# Ranking antibody variants against a VOC family protein

The target was a VOC family protein from an Actinomycetes bacterium, possibly one domain of a larger protein. Its site spanned a helix, a neighbouring strand and loop, and a tail rich in proline and arginine.

Target sequence: MTVRRIIVDHVLFVVGDLDASRRLYSAALVPLGFEELHVQEDGVSYGAEGLDDFTIARGTPVTTAAHVAFDAEGRAAVDAFFEAALANGATIRGEPGVWTQYSEGYYAAFVNDLHGNNVEAVWHAPEPVTDAPRRPGVP

Starting antibody Fv: VH: QVQLVQSGAEVKKPGASVKVSCKAFGYTSNIRLIHWVRQAPGQGLEWVGWIYIRIGETNYAQKFQGRVTMTRDTSISTAYMELSRLRSDDTAVYYCARLRLEPDLDGSDDYWGQGTMVTVSS VL: DIQMTQSPSSVSASVGDRVTIACRASQSIDSKLNWYQQRPGKAPQLLIYAASYLESGVPSRFSGSGSGTDFTLTINSLQPEDFATYYCQQYDMNLSTFGGGTKLEIK

This is the structural model for those sequences.
Amino acid sequence: MTVRRIIVDHVLFVVGDLDASRRLYSAALVPLGFEELHVQEDGVSYGAEGLDDFTIARGTPVTTAAHVAFDAEGRAAVDAFFEAALANGATIRGEPGVWTQYSEGYYAAFVNDLHGNNVEAVWHAPEPVTDAPRRPGVP
Amino acid sequence: QVQLVQSGAEVKKPGASVKVSCKAFGYTSNIRLIHWVRQAPGQGLEWVGWIYIRIGETNYAQKFQGRVTMTRDTSISTAYMELSRLRSDDTAVYYCARLRLEPDLDGSDDYWGQGTMVTVSS
Amino acid sequence: DIQMTQSPSSVSASVGDRVTIACRASQSIDSKLNWYQQRPGKAPQLLIYAASYLESGVPSRFSGSGSGTDFTLTINSLQPEDFATYYCQQYDMNLSTFGGGTKLEIK
């Protein structure tokens, strides 16, 4: 029995252009099983099963230099997150692959959002991943 | 191993367009991005842009915005670069390449095509 | 677009010499910088990736250093086959830029 107490209840990023950031996050988080839960004039929240864990909100100063990793249920979800983010204004930070400095099953991808925040999707594979590029660097 | 094979040399007049092809052989399923780089005679390398093969997303150097279009046909593992409204200073060798953007413990994934000479003259 | 300033534009050196080539980025690119060697009439070949990692098959006399905005390629004990043109390349922010090149000539 490995049920872990959650210690981060939610995260909010302040964004400058809510419509542009909404396009990015709504497209990138869908492959991970997260959806828009609450849409308001000044913010959008994302989550699953009625529980929002991540919010973007219009404001100043904008959030920069933050890092958030979203849980992915498989390799395909990580790949789809990366491609959806690129199609919607994100820049490449770390291409999908196994990040071996973390573990042999750490399959992840990294993008910069519209404000330069490091946004990651990670799948913790139960076995080593041997059929993907192995990445030694730190994104 | 990946091999990139480009279409043959082209001679064009000013104002015309040219479309260069780049066909990939080998482990093509691992190719995410194809870059295009040009080199005028006696000059340095100049990045033109990239295309993300699977989704068709593109990113172009500011200098080429509005004149370059990159496309692909995934059924034949081929990427294309089209440059329009040609002028004499577009005379160059055009390379397609899979550039190494991240460290990879299992080997190099930096591969260049042989280049395509495009000559623009009246 | 990020500009790359490469220096010197050319250098004359003898076999056995140590040569240093520099690149400066117009803004921080962390370690997202590659070094290429190009022989006349050939496509460029990767030497160094991520600022300091030696590409497979590249002799250990080549080394790269730097981060942020200032980067250096060093060639220890030049060999006859090292006389070529060298380019740095940055790949930060979904874009790429090459330096102007450094022609390494035999003295």

All structures and binding effects here were computed, not measured, and would need confirming by experiment. Antibody residues carry H: for the heavy chain or L: for the light chain, numbered sequentially along each; residues without a prefix belong to the target. Each candidate was compared with the working design, the best so far, initially the starting Fv.

## The helix, tail and strand

The first candidate changed H:Tyr52 to Asn in CDR-H2. The tyrosine lay against Phe82, Glu83 and Leu86 on the target helix and hydrogen-bonded to Glu83. With this mutation made, the antibody was predicted to bind far worse. No reliable bound arrangement emerged, but asparagine was probably too small to cover the hydrophobic patch or reach Glu83.

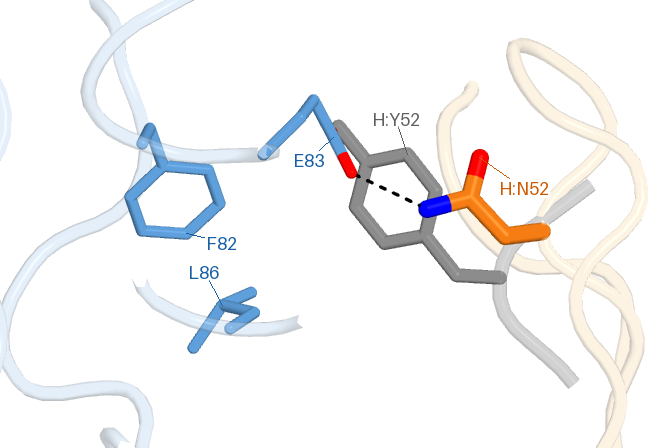
H:Tyr52 to Asn beside Phe82, Glu83 and Leu86, with the old side chain gray, the new one orange and target residues blue. Only one of the repeated predictions is pictured each time, with dashes for its possible hydrogen bonds; the text follows the consensus of the predictions, so the two can differ.

Next came H:Glu102 to Tyr in CDR-H3, where the glutamate rested against Arg135 in the target's tail. The predicted outcome for engagement of the target was a loss. The variant could not be placed with confidence. Removing a negative charge beside an arginine may have cost more than an aromatic ring could return.

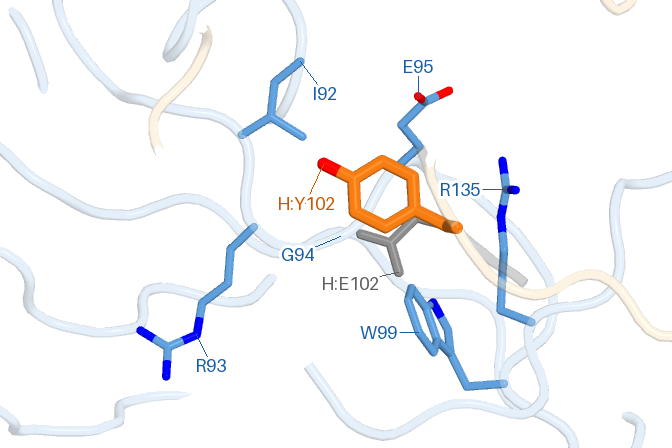
H:Glu102 to Tyr, with target residues including Arg93, Glu95, Trp99 and Arg135.

In CDR-L3, L:Asn94 to Asp replaced an amide that touched Thr91 and hydrogen-bonded to the backbone of Ile92 on the target strand. Against this target, the variant was modelled as a far worse binder than the working design. Its position was uncertain. Aspartate has nearly the same shape but is charged and cannot donate a side-chain hydrogen bond, which likely suited the strand poorly.

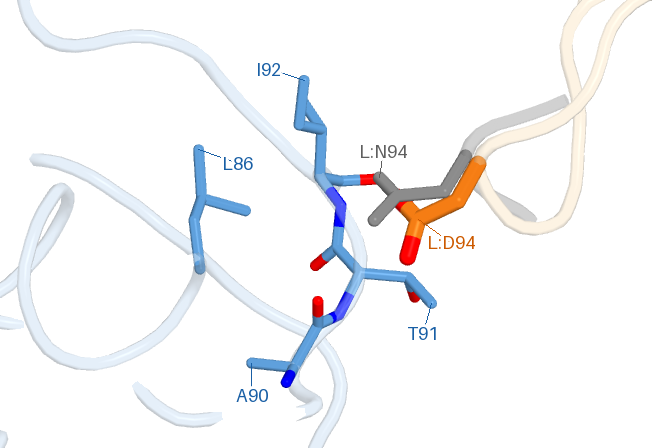
L:Asn94 to Asp, laid onto the earlier design's pose, near Leu86, Ala90, Thr91 and Ile92.

H:Ile55 to Arg altered a CDR-H2 residue that leaned on Glu83. It was worth a look because it greatly impaired predicted binding, despite offering a positive charge near an acid. No dependable complex was available to explain this; perhaps the position needed a compact, branched side chain, or a new charge sat badly beside H:Arg54.

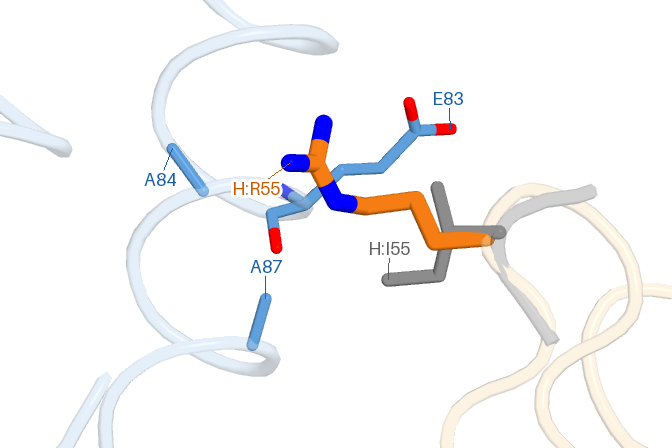
H:Ile55 to Arg, laid onto the earlier design's pose, near Glu83, Ala84 and Ala87.

## Around the target strand

L:Lys32 to Arg changed a CDR-L1 residue that only grazed Arg93. With this mutation, the antibody was expected to bind about equally well, and the lysine was retained. The arginine made no lasting target contact. Elsewhere, H:Trp50 met Ile92 while H:Glu102 left Arg135. Exchanging positive side chains at the rim apparently mattered little.

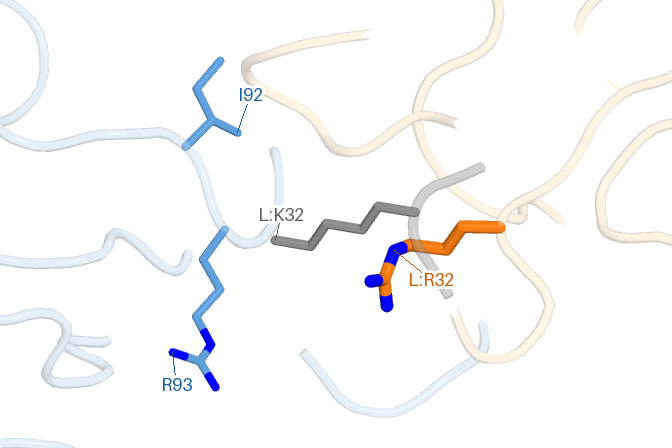
L:Lys32 to Arg, with target Ile92 and Arg93.

L:Asn94 to Arg returned to the asparagine that contacted Thr91 and the Ile92 backbone. The computed outcome for target engagement was a large loss, and no trustworthy pose resulted. Since either charge fared badly here, a small, neutral polar group seemed the better fit against the strand.

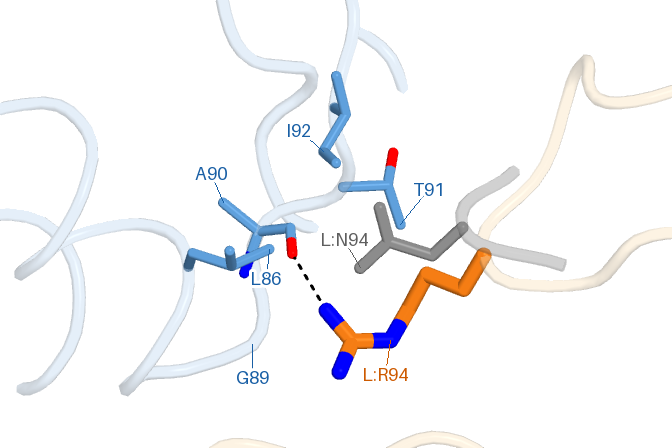
L:Asn94 to Arg, with target Leu86, Gly89, Ala90, Thr91 and Ile92.

H:Glu102 to Leu put a hydrophobic side chain in place of the acid beside Arg135. As a binder of this target, the variant was predicted to be far worse than the working design, which remained the starting Fv. Its contacts could not be assigned reliably. Together with the tyrosine result, this suggested that the position depended on negative charge more than on packing alone.

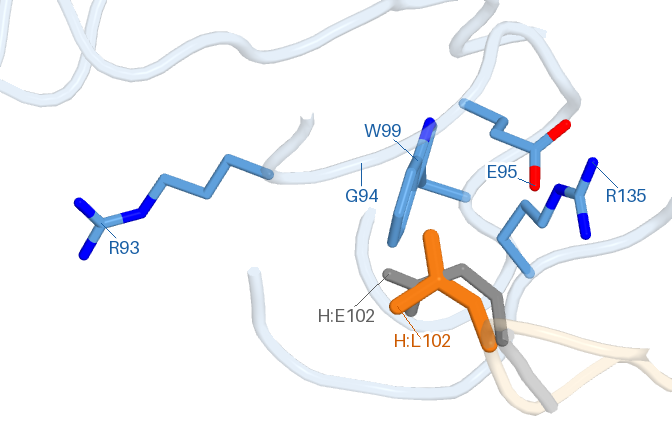
H:Glu102 to Leu, with target Arg93, Gly94, Glu95, Trp99 and Arg135.

L:Met93 to Tyr replaced a CDR-L3 residue that had no consistent contact with the target. The mutation merited attention because it improved predicted binding, and it entered the working design. The tyrosine lay against Ile92 and Glu95 and hydrogen-bonded to Glu95. H:Leu33 and H:Trp50 also closed onto Ile92, while L:Asn94 gave up its hydrogen bond to that residue's backbone. Better burial of Ile92 and the new polar contact probably outweighed that loss.

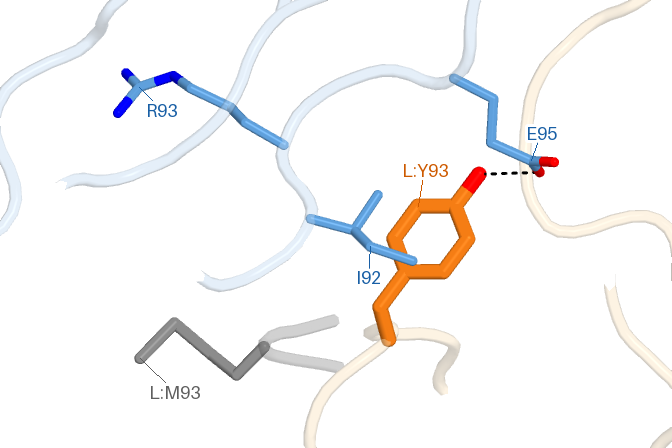
L:Met93 to Tyr, with the old binder laid onto the new pose, near Ile92, Arg93 and Glu95.

## The tail and the helix edge

H:Leu105 to Asp changed a CDR-H3 residue that touched Pro136 and shared a main-chain hydrogen bond with Arg134. Once this mutation was made, the antibody was predicted to bind worse, so the leucine stayed. The aspartate contacted Arg134 and formed a salt bridge with it, but the main-chain bond and the proline contact disappeared. An ion pair was apparently a poor trade for a close fit along the tail.

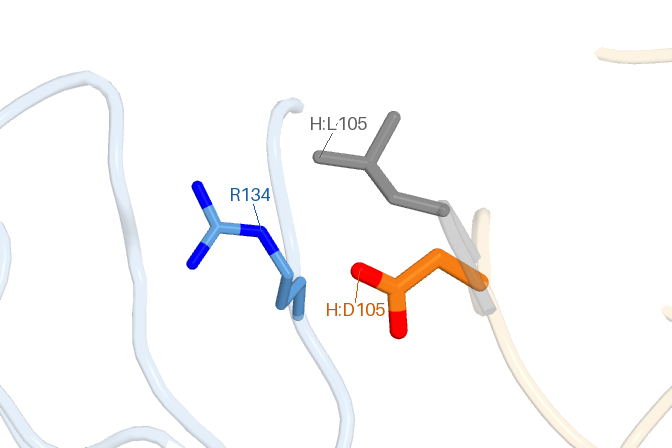
H:Leu105 to Asp, with the old binder laid onto the new pose, beside Arg134.

H:Glu57 to Val concerned a CDR-H2 residue that by now only brushed Leu86 and Ala87. The modelled outcome for engagement of the target was an improvement, and the valine was carried forward. It touched the same residues just as lightly, so contacts did not explain the gain. Possibly a small nonpolar group was easier to accommodate beside these hydrophobic residues than a carboxylate, which prefers to remain hydrated.

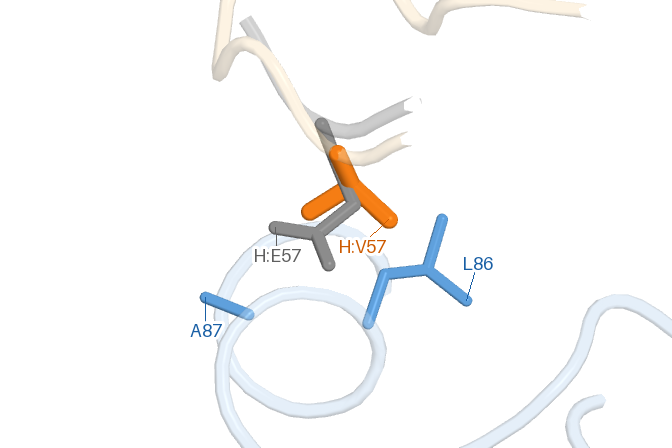
H:Glu57 to Val, with target Leu86 and Ala87.

## The loop at Glu95

L:Tyr93 to Phe removed the hydroxyl from the side chain that contacted Ile92 and hydrogen-bonded to Glu95. Toward the target, this variant was computed to be a worse binder than the working design and was set aside. The phenylalanine held no stable contact, although L:Asn94 regained its bond to the Ile92 backbone. The hydroxyl therefore seemed to anchor the ring, a role that neither phenylalanine nor methionine filled.

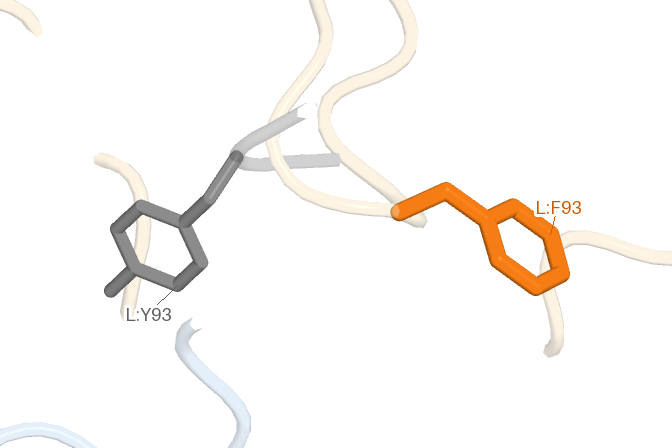
L:Tyr93 to Phe, with the old binder laid onto the new pose and no target residue close enough to draw.

H:Arg32 to Trp replaced a CDR-H1 residue that formed a salt bridge with Glu95, rested on Pro96 and sat near the like charge of Arg135. This candidate was of interest because it impaired predicted binding; it was not kept. The tryptophan found no steady partner. H:Ile55 gained contact with Ala87 and H:Glu102 a backbone hydrogen bond to Arg135, but H:Tyr52 parted from Phe82. The lost contacts probably counted for more than any relief from repulsion.

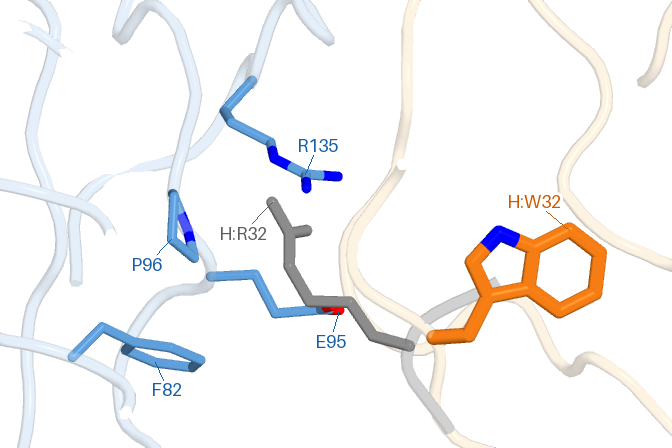
H:Arg32 to Trp, with target Phe82, Glu95, Pro96 and Arg135.

## Charged positions in CDR-H3 and CDR-H2

H:Asp109 to Glu lengthened a CDR-H3 acid that had no persistent target contact. With the mutation in place, the antibody was expected to bind about as well as before, and the working design was unchanged. The glutamate also stayed clear of the target, though H:Val57 settled against Leu86. A conservative change outside the contact surface presumably had little to disturb.

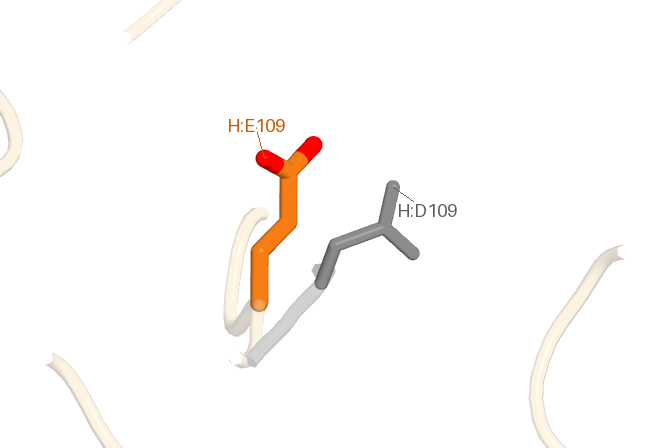
H:Asp109 to Glu, with the old binder laid onto the new pose and no target residue near enough to show.

H:Arg54 to Asp reversed the charge of a CDR-H2 residue that lay against Glu83 in a salt bridge. The predicted outcome for target engagement was a large loss, and the arginine was retained. Aspartate placed a negative charge near Glu83, and H:Tyr52 lost its hydrogen bond to the same residue. H:Ile55 picked up Leu86 and Ala87, and H:Glu102 a backbone hydrogen bond to Arg135, but these apparently could not offset turning attraction into repulsion.

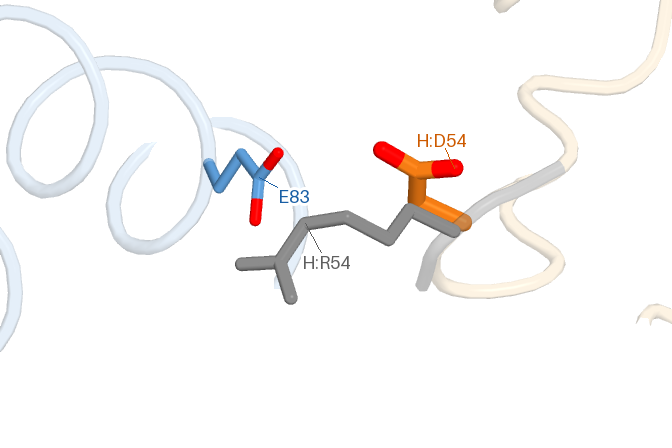
H:Arg54 to Asp, beside target Glu83.

## The whole interface

The best design combined L:Met93 to Tyr with H:Glu57 to Val. It was predicted to bind far better than the starting Fv, with moderate confidence in the modelled interface.

Final Fv: VH: QVQLVQSGAEVKKPGASVKVSCKAFGYTSNIRLIHWVRQAPGQGLEWVGWIYIRIGVTNYAQKFQGRVTMTRDTSISTAYMELSRLRSDDTAVYYCARLRLEPDLDGSDDYWGQGTMVTVSS VL: DIQMTQSPSSVSASVGDRVTIACRASQSIDSKLNWYQQRPGKAPQLLIYAASYLESGVPSRFSGSGSGTDFTLTINSLQPEDFATYYCQQYDYNLSTFGGGTKLEIK

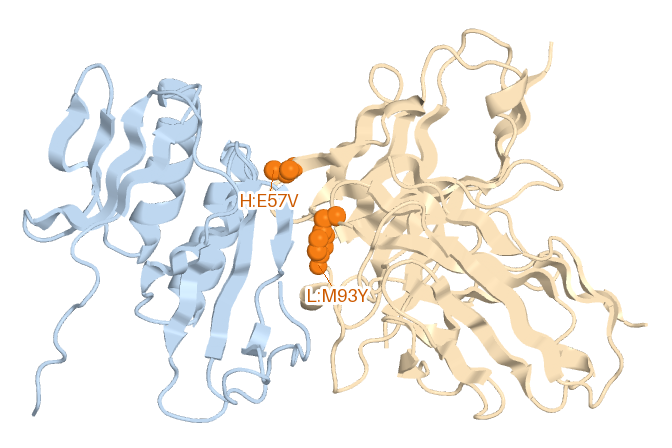
The final complex, with the target pale blue, the antibody pale orange and side chains that differ from the start as orange spheres.

At the target helix, the predictions favored tyrosine at H:52 to cover Phe82 and Leu86 and bond to Glu83, a positive charge at H:54, and compact nonpolar side chains at H:55 and H:57. Along the strand and loop, they favored a hydroxyl-bearing ring at L:93, joined around Ile92 by H:Leu33 and H:Trp50, a neutral amide at L:94, and arginine at H:32 to pair with Glu95. At the tail, they favored an acid at H:102 near Arg135 and leucine at H:105 against Pro136. H:Pro103, H:Asp104 and H:Asp106 also contacted the tail but were not varied.

The predictions argued against an acid at H:54, arginine at H:55, either charge at L:94, shrinking H:Tyr52, removing the L:Tyr93 hydroxyl, or trading the charges of H:Arg32 and H:Glu102 for hydrophobic bulk. They also favored keeping the packing and main-chain bond of H:Leu105 over gaining another salt bridge.